# Designing an Antibody Against a KTSC Domain-Containing Protein

Target, KTSC domain-containing protein from Paenibacillus (possibly one domain of it): MMIRLNEYRYKEEYTYHLLQSLKNGEAEVFRKDFQELHPSDRAHFFLELSESGRCRVYSVLSPGEFGELYAELTSGMQTRCMQELNRPPAAQMLNKSG

Starting design, antibody heavy-chain and light-chain variable domains, each numbered sequentially: VH: EVQLQQSGPGLVKPSQTLSLTCAISGDSVSSTSAQWNWIRQSPSRGLEWLGRTLYRSRWKNDYAVSVKSRITINPDTSKNQFSLQLNSVTPEDTAVYYCARGESDEFYIGFYTGLDVWGQGTMVTVSS VL: QAVVTQPASVSGSPGQSITISCTGTSSGFGFYDNISWYQQHPGKAPKLIIYEVSKRPSGISYRFSGSKSGNTASLTISGLQAEDEANYYCSSQLFKASFGGGTKVTVL

Predicted starting complex, target first:
């Protein structure tokens, strides 16, 4: 049922698969396979993403799915997520500049 | 643009430590978008990745299993360099040593997209 | 020991197309789209010519193209020229790089 990433080759392959589905816009594949992970492994994968990678996750997870991920993050990372979610688009970066 | 300049002795005696340095221009050793690698090449083993260092909130090192017990890669932010130390060398460590930059994946910092900049190479002979 | 296998040599005449194969021998190679190719002339450092299976860095001729099917990645050099005579290495690289044994390309 849930996947625990215990072995290097398994962890590397699964991580690569998740990343490729995210980069290629295969949202349903990503959502399905991401949720096969144990919640702590979901958080670990998310923590290794760049801001660009995290923004892709925000765009593909439902609010409920993101809420489950969010609950597994440290308070520091939760704060960063909220800042990133509330950041205006680059083209509209507040013409007021935050 | 980004350039890597290697330095270090070309002759090392058996059982001693091989030490090489790679100076970086056009980028920072602490760049979160780059990974800093050492590779060696010999006629018998071809190209062999030895390890890397990268910075993400803290320094992270990864080493090839074959040398893990003997290798250290150290960044030096003040000189914008990174070094290779390989302890207890034998003649089997004779090779051309290269440093190389890997650009981190746009989305997953632990991955990289290839070794896009290479140093000039340093021939290291391990012999009495 | 290389995890991937390349032919030892490939030859072609000027103007022809040649293809170099890179076949994974370990489990999981076929999942990876993080395949790169390097060109190395004698006495020189390797040079990245293809990354992420099929992408070319700036300054690399589009005579060089890459593809992957199953466990085999391929580098194709079209319009073969004398300066293409070199060794070519494939690499599978995620957290650690693994290089093939290299293929010597000879231009007849």
């Amino acid at each position: 049922m849930m996947i625990r990433l215990n072995e290097y080759r398994y962890k590397e392959e699964y991580t690569y698969h998740l990343l490729q589905s995210l980069k290629n816009g295969e949202a349903e594949v990503f959502r399905k396979d991401f949720q096969e992970l144990h919640p702590s492994d979901r958080a670990h994968f998310f923590l290794e993403l760049s801001e660009s990678g995290r923004c892709r996750v925000y765009s593909v997870l439902s609010p409920g799915e993101f809420g489950e991920l969010y609950a597994e993050l440290t308070s520091g990372m939760q704060t960063r997520c909220m800042q990133e979610l509330n950041r205006p688009p680059a083209a509209q970066m507040l013409n007021k500049s935050g | 643009e980004v350039q890597l300049q290697q330095s270090g002795p070309g002759l090392v005696k058996p059982s001693q430590t091989l030490s090489l340095t790679c100076a970086i221009s056009g980028d920072s050793v602490s760049s979160t978008s780059a990974q800093w690698n050492w590779i060696r090449q010999s006629p018998s083993r071809g190209l062999e990745w030895l390890g890397r260092t990268l910075y993400r909130s803290r320094w992270k090192n990864d080493y090839a299993v074959s040398v893990k017990s003997r290798i250290t890669i150290n960044p030096d932010t003040s000189k914008n360099q990174f070094s290779l130390q390989l302890n207890s060398v034998t003649p089997e460590d004779t090779a051309v040593y290269y440093c190389a930059r890997g650009e981190s994946d746009e989305f997953y910092i632990g991955f990289y997209t290839g070794l896009d900049v290479w140093g000039q190479g340093t021939m290291v002979t391990v012999s009495s | 020991q290389a995890v991937v296998t390349q032919p030892a040599s490939v030859s072609g005449s000027p103007g022809q197309s040649i293809t170099i194969s890179c076949t994974g021998t370990s489990s999981g190679f076929g999942f990876y789209d993080n395949i790169s190719w390097y060109q190395q002339h004698p006495g020189k450092a390797p040079k990245l010519i293809i990354y992420e299976v099929s992408k070319r860095p700036s300054g690399i001729s589009y005579r060089f193209s890459g593809s992957k099917s199953g466990n085999t990645a391929s580098l194709t050099i079209s319009g073969l020229q004398a300066e293409d005579e070199a060794n070519y290495y494939c690499s599978s690289q995620l957290f650690k790089a693994s290089f093939g044994g290299g293929t010597k390309v000879t231009v007849l």

Every structure and every binding effect described here is computed; none has been measured in a laboratory.

## Trial 1: heavy-chain K60->I and I109->F

Problem: Heavy-chain K60, in CDR-H2, has no steady contact with the target. Heavy-chain I109, in CDR-H3, shares a backbone-to-backbone hydrogen bond with the target's E48. What happens when K60->I and I109->F are made together?

Solution: The pair is predicted to improve binding, and both changes enter the parent. F109 keeps the bond to E48 and also packs against E48 and S50, while I60 only grazes E48. Heavy-chain F107 reaches the target's L19 and L49 but leaves S52, and heavy-chain D105 loses its salt bridge to K23. The larger ring at 109 probably adds contact area, though the trial cannot separate the two changes.

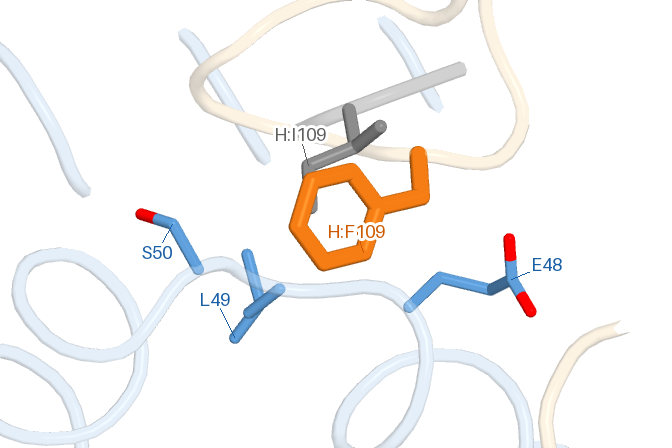
Close-up of heavy-chain I109->F near the target's E48, L49 and S50, with the old side chain gray, the new one orange and the target's residues blue. Only one of the repeated predictions is pictured each time, with dashes for its possible hydrogen bonds; the text goes by what most predictions agree on, which may be fewer bonds.

## Trial 2: heavy-chain I60->R and F109->P, light-chain L94->M and F95->Y

Problem: In the parent, heavy-chain I60 grazes E48 and F109 packs on E48 and S50. In light-chain CDR-L3, L94 packs on the target's E12 and Y16, and F95 covers K11, E12 and T15, with a backbone hydrogen bond to E12. Do I60->R, F109->P, L94->M and F95->Y help or hurt?

Solution: The modelled interaction gets stronger, and all four changes are kept. R60 forms a salt bridge with E48, a natural match of opposite charges. P109 now touches only S50, M94 adds E13, and Y95 keeps only E12. The salt bridge between heavy-chain D105 and the target's K23 returns. R60 offers the clearest likely reason, but it arrives in company.

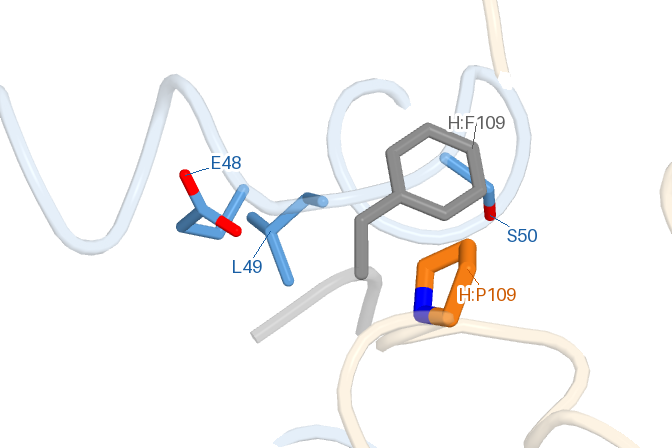
Close-up of heavy-chain F109->P near the target's E48, L49 and S50.

## Trial 3: heavy-chain P109->N and light-chain K96->H

Problem: Heavy-chain P109 packs on the target's S50, and light-chain K96, in CDR-L3, has no steady partner. How does the parent respond to P109->N with K96->H?

Solution: This version ranks far worse in the predictions, so the parent stands. N109 regains a backbone-to-backbone hydrogen bond with E48 but gives up the packing on S50; H96 merely brushes E12. Perhaps the loop suffers from losing proline's rigid ring, a loss the extra hydrogen bond does not repay.

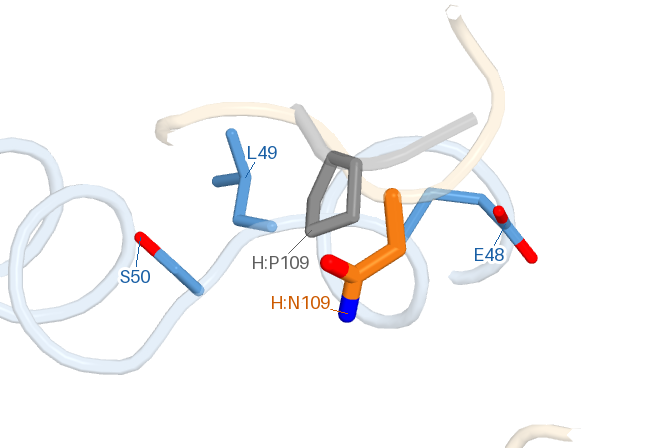
Close-up of heavy-chain P109->N near the target's E48, L49 and S50.

## Trial 4: heavy-chain F111->T and light-chain D33->K

Problem: Heavy-chain F111, in CDR-H3, packs on the target's T15, Y16 and L19. Light-chain D33, in CDR-L1, packs on Y16 and makes a backbone hydrogen bond to it. What do F111->T and D33->K do together?

Solution: Predicted binding is essentially unchanged, and the parent is retained. T111 hardly reaches L19, so most of the aromatic contact is gone. K33, however, forms a salt bridge with E12 and packs on E13. The new charge pairing may offset the lost ring, although neither change is tested alone.

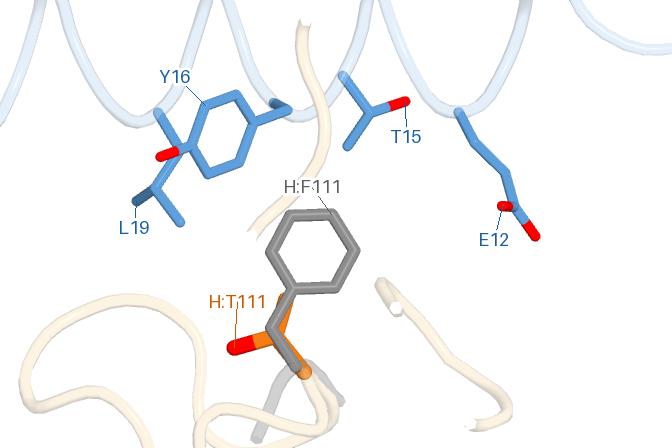
Close-up of heavy-chain F111->T near the target's E12, T15, Y16 and L19.

## Trial 5: heavy-chain R56->Y and S57->G, light-chain S27->D and G30->N

Problem: Heavy-chain R56 and S57, in CDR-H2, have no steady contacts, and neither does light-chain G30 in CDR-L1. Light-chain S27 packs on the target's Y10 and E13. Can R56->Y, S57->G, S27->D and G30->N shift the balance?

Solution: They are expected neither to help nor to hurt noticeably, and none is carried forward. Y56 packs on S50, while D27 replaces its packing with a hydrogen bond to Y10. G57 and N30 remain without steady contacts. The small gains and losses may simply cancel.

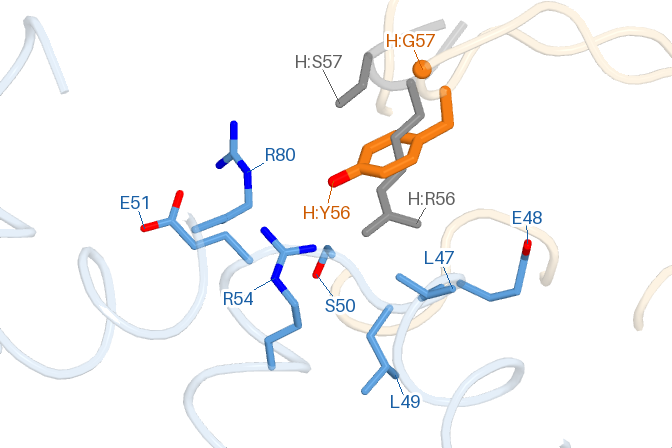
Close-up of heavy-chain R56->Y and S57->G near the target's L47, E48, L49, S50, E51, R54 and R80.

## Trial 6: heavy-chain R56->L and light-chain Q93->N

Problem: Heavy-chain R56 is still without a steady target contact, as is light-chain Q93 in CDR-L3. Does replacing them, R56->L and Q93->N, matter?

Solution: The variant is predicted to boost binding and becomes the parent with both changes. Yet L56 makes only glancing contact with E48, and N93 makes no steady contact at all. The contacts therefore do not explain the gain.

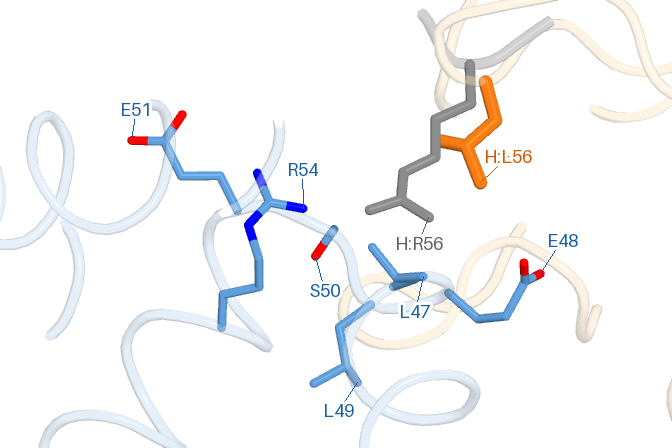
Close-up of heavy-chain R56->L near the target's L47, E48, L49, S50, E51 and R54.

## Trial 7: heavy-chain Y108->F and G110->P, light-chain Y32->F and M94->L

Problem: Heavy-chain Y108 packs on the target's T15, L19, F45, E48 and L49, while neighboring G110 touches nothing steadily. Light-chain Y32 packs on E13 and hydrogen-bonds to it, and M94 packs on E12 and Y16. What follows from Y108->F, G110->P, Y32->F and M94->L?

Solution: This combination ranks better by prediction, and the parent takes on all four changes. F108 keeps every contact except L49, which P109 picks up. P110 packs on E48, as does heavy-chain L56. F32 loses the hydrogen bond but spreads over E12, E13 and Y16; L94 keeps only Y16. Greater nonpolar contact may outweigh the lost polar one, with credit shared among the four.

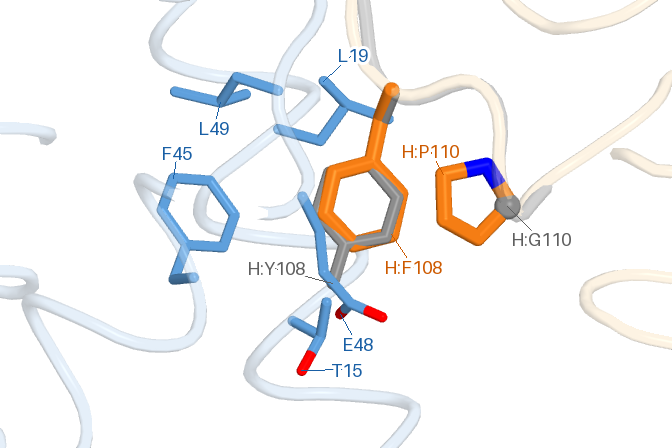
Close-up of heavy-chain Y108->F and G110->P near the target's T15, L19, F45, E48 and L49.

## Trial 8: heavy-chain P109->L and P110->R, light-chain S27->N and F32->T

Problem: Heavy-chain P109 packs on the target's L49 and S50, and P110 on E48. Light-chain S27 grazes Y10, while F32 packs on E12, E13 and Y16. How do P109->L, P110->R, S27->N and F32->T fare?

Solution: They are predicted to diminish binding greatly, and the parent is left as it was. R110 gains a salt bridge with E48, L109 a backbone-to-backbone hydrogen bond with E48, and N27 packing on Y10. Against that, L109 drops L49, and T32 keeps only Y16. One likely factor is that small, polar threonine covers less than phenylalanine's ring.

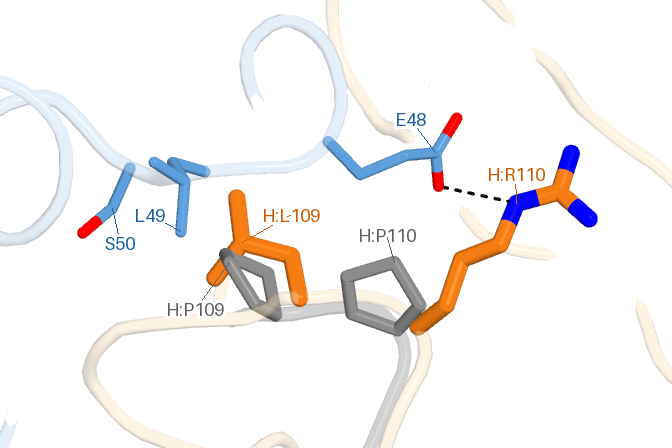
Close-up of heavy-chain P109->L and P110->R near the target's E48, L49 and S50.

## Trial 9: heavy-chain F107->L, F108->W and P109->N, light-chain F32->R

Problem: Heavy-chain F107 packs on the target's K23, S52, G53 and R56 and bonds to S50 through its backbone. F108 packs on T15, L19, F45 and E48, P109 on L49 and S50, and light-chain F32 on E12, E13 and Y16. Can F107->L, F108->W, P109->N and F32->R replace them?

Solution: The modelled interaction gets much weaker, and the parent does not change. The model gives no trustworthy placement for the variant, so its new contacts cannot be read. Tryptophan may be too large for the space F108 fills, but four changes at once leave the cause open.

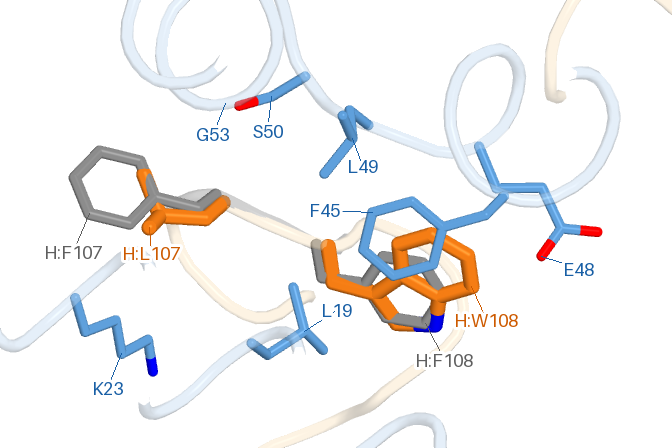
Close-up of heavy-chain F107->L and F108->W near the target's L19, K23, F45, E48, L49, S50 and G53.

## Trial 10: heavy-chain L56->K and P109->K

Problem: Heavy-chain L56 packs on the acidic E48 of the target, and P109 packs on L49 and S50. Would lysines, through L56->K and P109->K, serve this area?

Solution: Binding is predicted to be heavily impaired, and the parent keeps L56 and P109. No dependable arrangement of the complex emerges, so any pairing with E48 remains unseen. Long, charged lysines are probably poor substitutes for compact nonpolar side chains here, even with an acid nearby.

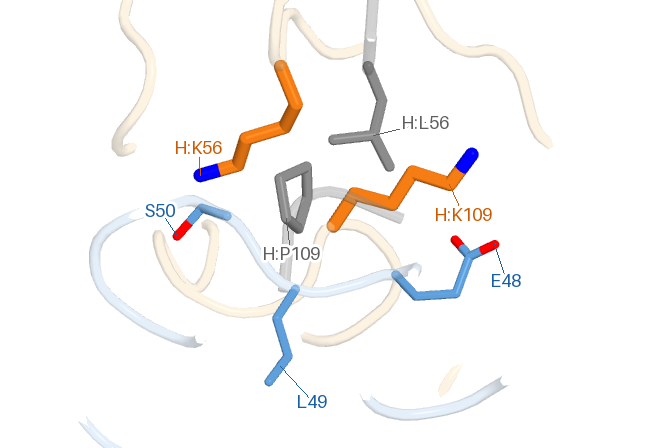
Close-up of heavy-chain P109->K and L56->K near the target's E48, L49 and S50.

## Trial 11: heavy-chain S57->L and F107->L

Problem: Heavy-chain S57 has no steady contact. F107 packs on the target's K23, S52, G53 and R56, and its backbone bonds to S50. What is the effect of S57->L with F107->L?

Solution: The pair is expected to help, and both leucines join the parent. L107 preserves every contact F107 made, and L57 packs on R80. In the light chain, S27 gains a hydrogen bond to E13, as does the backbone of G28. The added nonpolar reach of L57 may contribute. L107 is evidently tolerated, which makes it an unlikely culprit in trial 9.

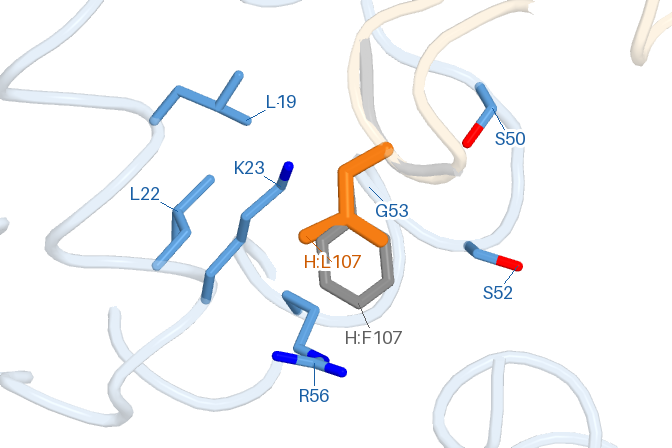
Close-up of heavy-chain F107->L near the target's L19, L22, K23, S50, S52, G53 and R56.

## Trial 12: heavy-chain E106->R and F108->V

Problem: Heavy-chain E106 hydrogen-bonds to the target's S50 through its backbone, and F108 packs on T15, L19, F45, E48 and L49. Does the interface accept E106->R and F108->V?

Solution: The variant ranks far worse in the predictions, leaving the parent in place. Its binding arrangement cannot be modelled with confidence. Valine is much smaller than phenylalanine and has no ring, so it probably fills less of the space among those five residues; the part played by R106 is unclear.

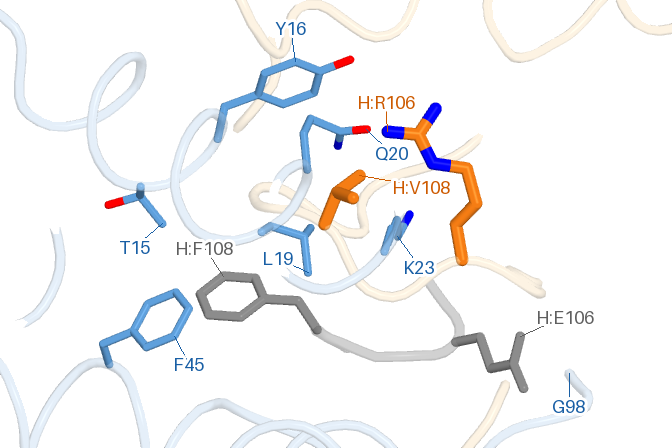
Close-up of heavy-chain F108->V and E106->R, laid onto the parent's pose, near the target's T15, Y16, L19, Q20, K23, F45 and G98.

## Trial 13: heavy-chain L56->A, L107->W and F108->K, light-chain Y95->T

Problem: Heavy-chain L56 packs on the target's E48, L107 on K23, S52, G53 and R56, and F108 on T15, L19, F45, E48 and L49. Light-chain Y95 packs on E12. What becomes of binding after L56->A, L107->W, F108->K and Y95->T?

Solution: These changes are predicted to hurt badly, and none is adopted. Once again the model finds no reliable pose. Putting charged lysine where an aromatic ring met largely nonpolar neighbors is a plausible cause, but the other three changes may matter as well.

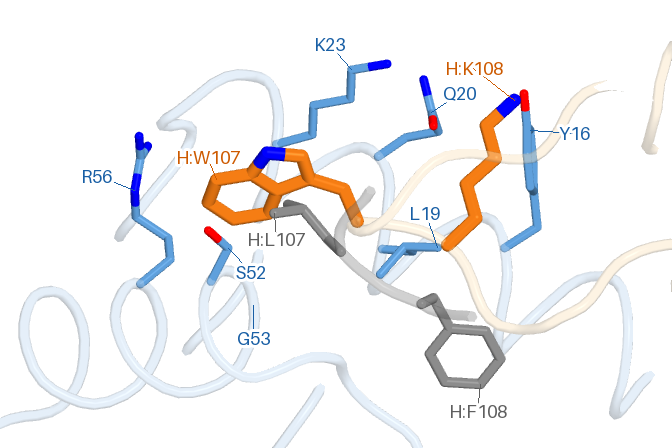
Close-up of heavy-chain L107->W and F108->K near the target's Y16, L19, Q20, K23, S52, G53 and R56.

## Trial 14: heavy-chain L56->I and D105->T

Problem: Heavy-chain L56 packs on the target's E48, and D105, in CDR-H3, forms a salt bridge with K23. Can L56->I and D105->T stand in for them?

Solution: Predicted binding drops sharply, and the parent remains. Neither I56 nor T105 holds a steady contact. L57 also leaves R80, and the light-chain hydrogen bonds to E13 vanish, though light-chain D33 and Y95 pack on Y16 and T15. Threonine has no charge to pair with K23, which probably costs something.

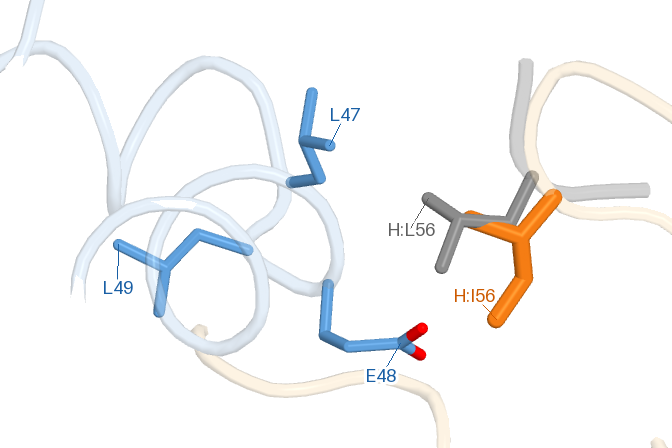
Close-up of heavy-chain L56->I near the target's L47, E48 and L49.

## Trial 15: heavy-chain D105->W and L107->V

Problem: Heavy-chain D105 pairs with the target's K23, and L107 packs on K23, S52, G53 and R56 while its backbone bonds to S50. Do D105->W and L107->V preserve this corner?

Solution: The computed ranking falls a long way, so the parent is unchanged. No convincing pose is available. Tryptophan cannot supply the negative charge that met K23, a likely part of the loss, while the share due to V107 stays unknown.

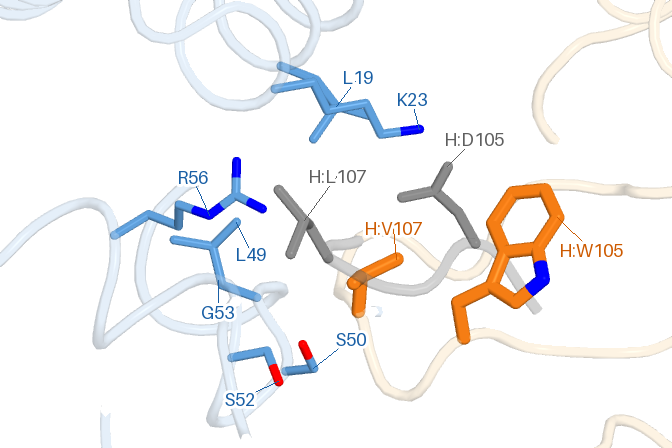
Close-up of heavy-chain L107->V and D105->W, laid onto the parent's pose, near the target's L19, K23, L49, S50, S52, G53 and R56.

## Trial 16: heavy-chain P109->G and light-chain N34->H

Problem: Heavy-chain P109 packs on the target's L49 and S50; light-chain N34, in CDR-L1, only skims Y16. What do P109->G and N34->H change?

Solution: The variant is predicted to impair binding, plainly but not drastically, and the parent is kept. G109 forms a backbone-to-backbone hydrogen bond with E48 but loses the packing on L49 and S50. L57 adds contacts with L47 and M77, and H34 touches Y16 as lightly as before. Glycine has no side chain to pack and leaves the loop more flexible, a probable handicap.

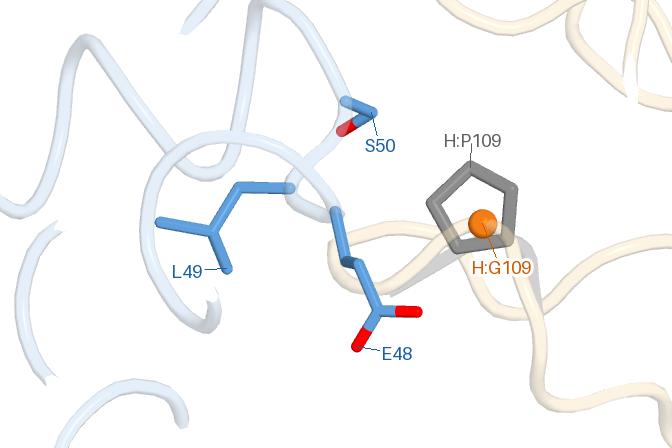
Close-up of heavy-chain P109->G near the target's E48, L49 and S50.

## Trial 17: heavy-chain L107->R and light-chain F31->P

Problem: Heavy-chain L107 packs on the target's K23, S52, G53 and R56, with backbone bonds to S50. Light-chain F31, in CDR-L1, packs on E13, Y16 and H17. How does the parent take L107->R and F31->P?

Solution: Binding is predicted to suffer severely, and the parent holds. The variant has no well-defined modelled pose. Arginine would bring positive charge close to K23 and R56, so repulsion is a reasonable suspect, but the loss of F31's ring could also contribute.

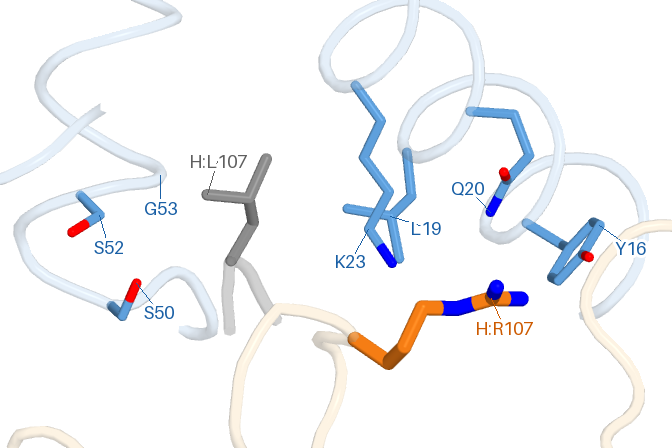
Close-up of heavy-chain L107->R, laid onto the parent's pose, near the target's Y16, L19, Q20, K23, S50, S52 and G53.

## The final design

The best design is the parent formed in trial 11, predicted to bind far better than the starting design: VH: EVQLQQSGPGLVKPSQTLSLTCAISGDSVSSTSAQWNWIRQSPSRGLEWLGRTLYLLRWRNDYAVSVKSRITINPDTSKNQFSLQLNSVTPEDTAVYYCARGESDELFPPFYTGLDVWGQGTMVTVSS VL: QAVVTQPASVSGSPGQSITISCTGTSSGFGFFDNISWYQQHPGKAPKLIIYEVSKRPSGISYRFSGSKSGNTASLTISGLQAEDEANYYCSSNLYKASFGGGTKVTVL

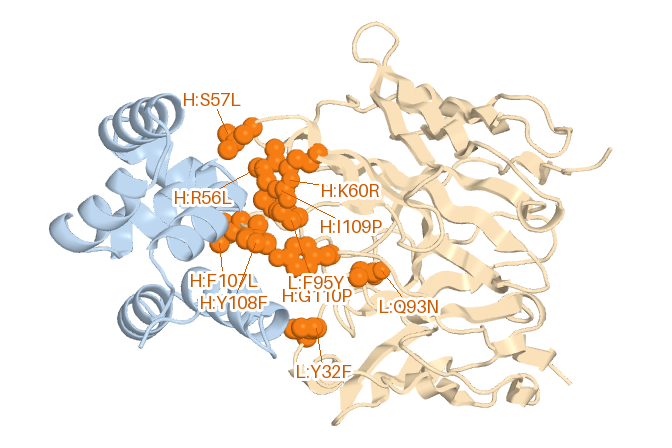
The whole final complex, with the target pale blue, the binder pale orange and the side chains that differ from the start shown as orange spheres.

## What this target wants from a binder

The predictions favor a heavy-chain CDR-H3 that carries much of the interface. At 108 they favor an aromatic ring of phenylalanine or tyrosine size, set among T15, L19, F45 and E48; versions with W, V or K all fall far behind. At 107, F and L both work, while sets containing W, V or R do not. Proline is the favored residue at 109: N, L, K and G each appear in weaker variants, even where a hydrogen bond to E48 is gained. An acid at 105 suits K23, though trial 1 improves without that salt bridge.

In CDR-H2, the predictions favor arginine at 60 to pair with E48, and leucine at 56 and 57. K, A and I at 56 appear only in much weaker variants.

The light chain does best with aromatic rings at 31 and 32, over E13 and Y16; variants with P31, T32 or R32 rank far worse. Position 33 looks more forgiving.

The advice is to keep nonpolar side chains where they pack, place charge where an opposite partner waits, and not assume that one new salt bridge or hydrogen bond repays lost packing. Every trial combines changes, so each of these lessons is a strong hint at most, not an isolated effect.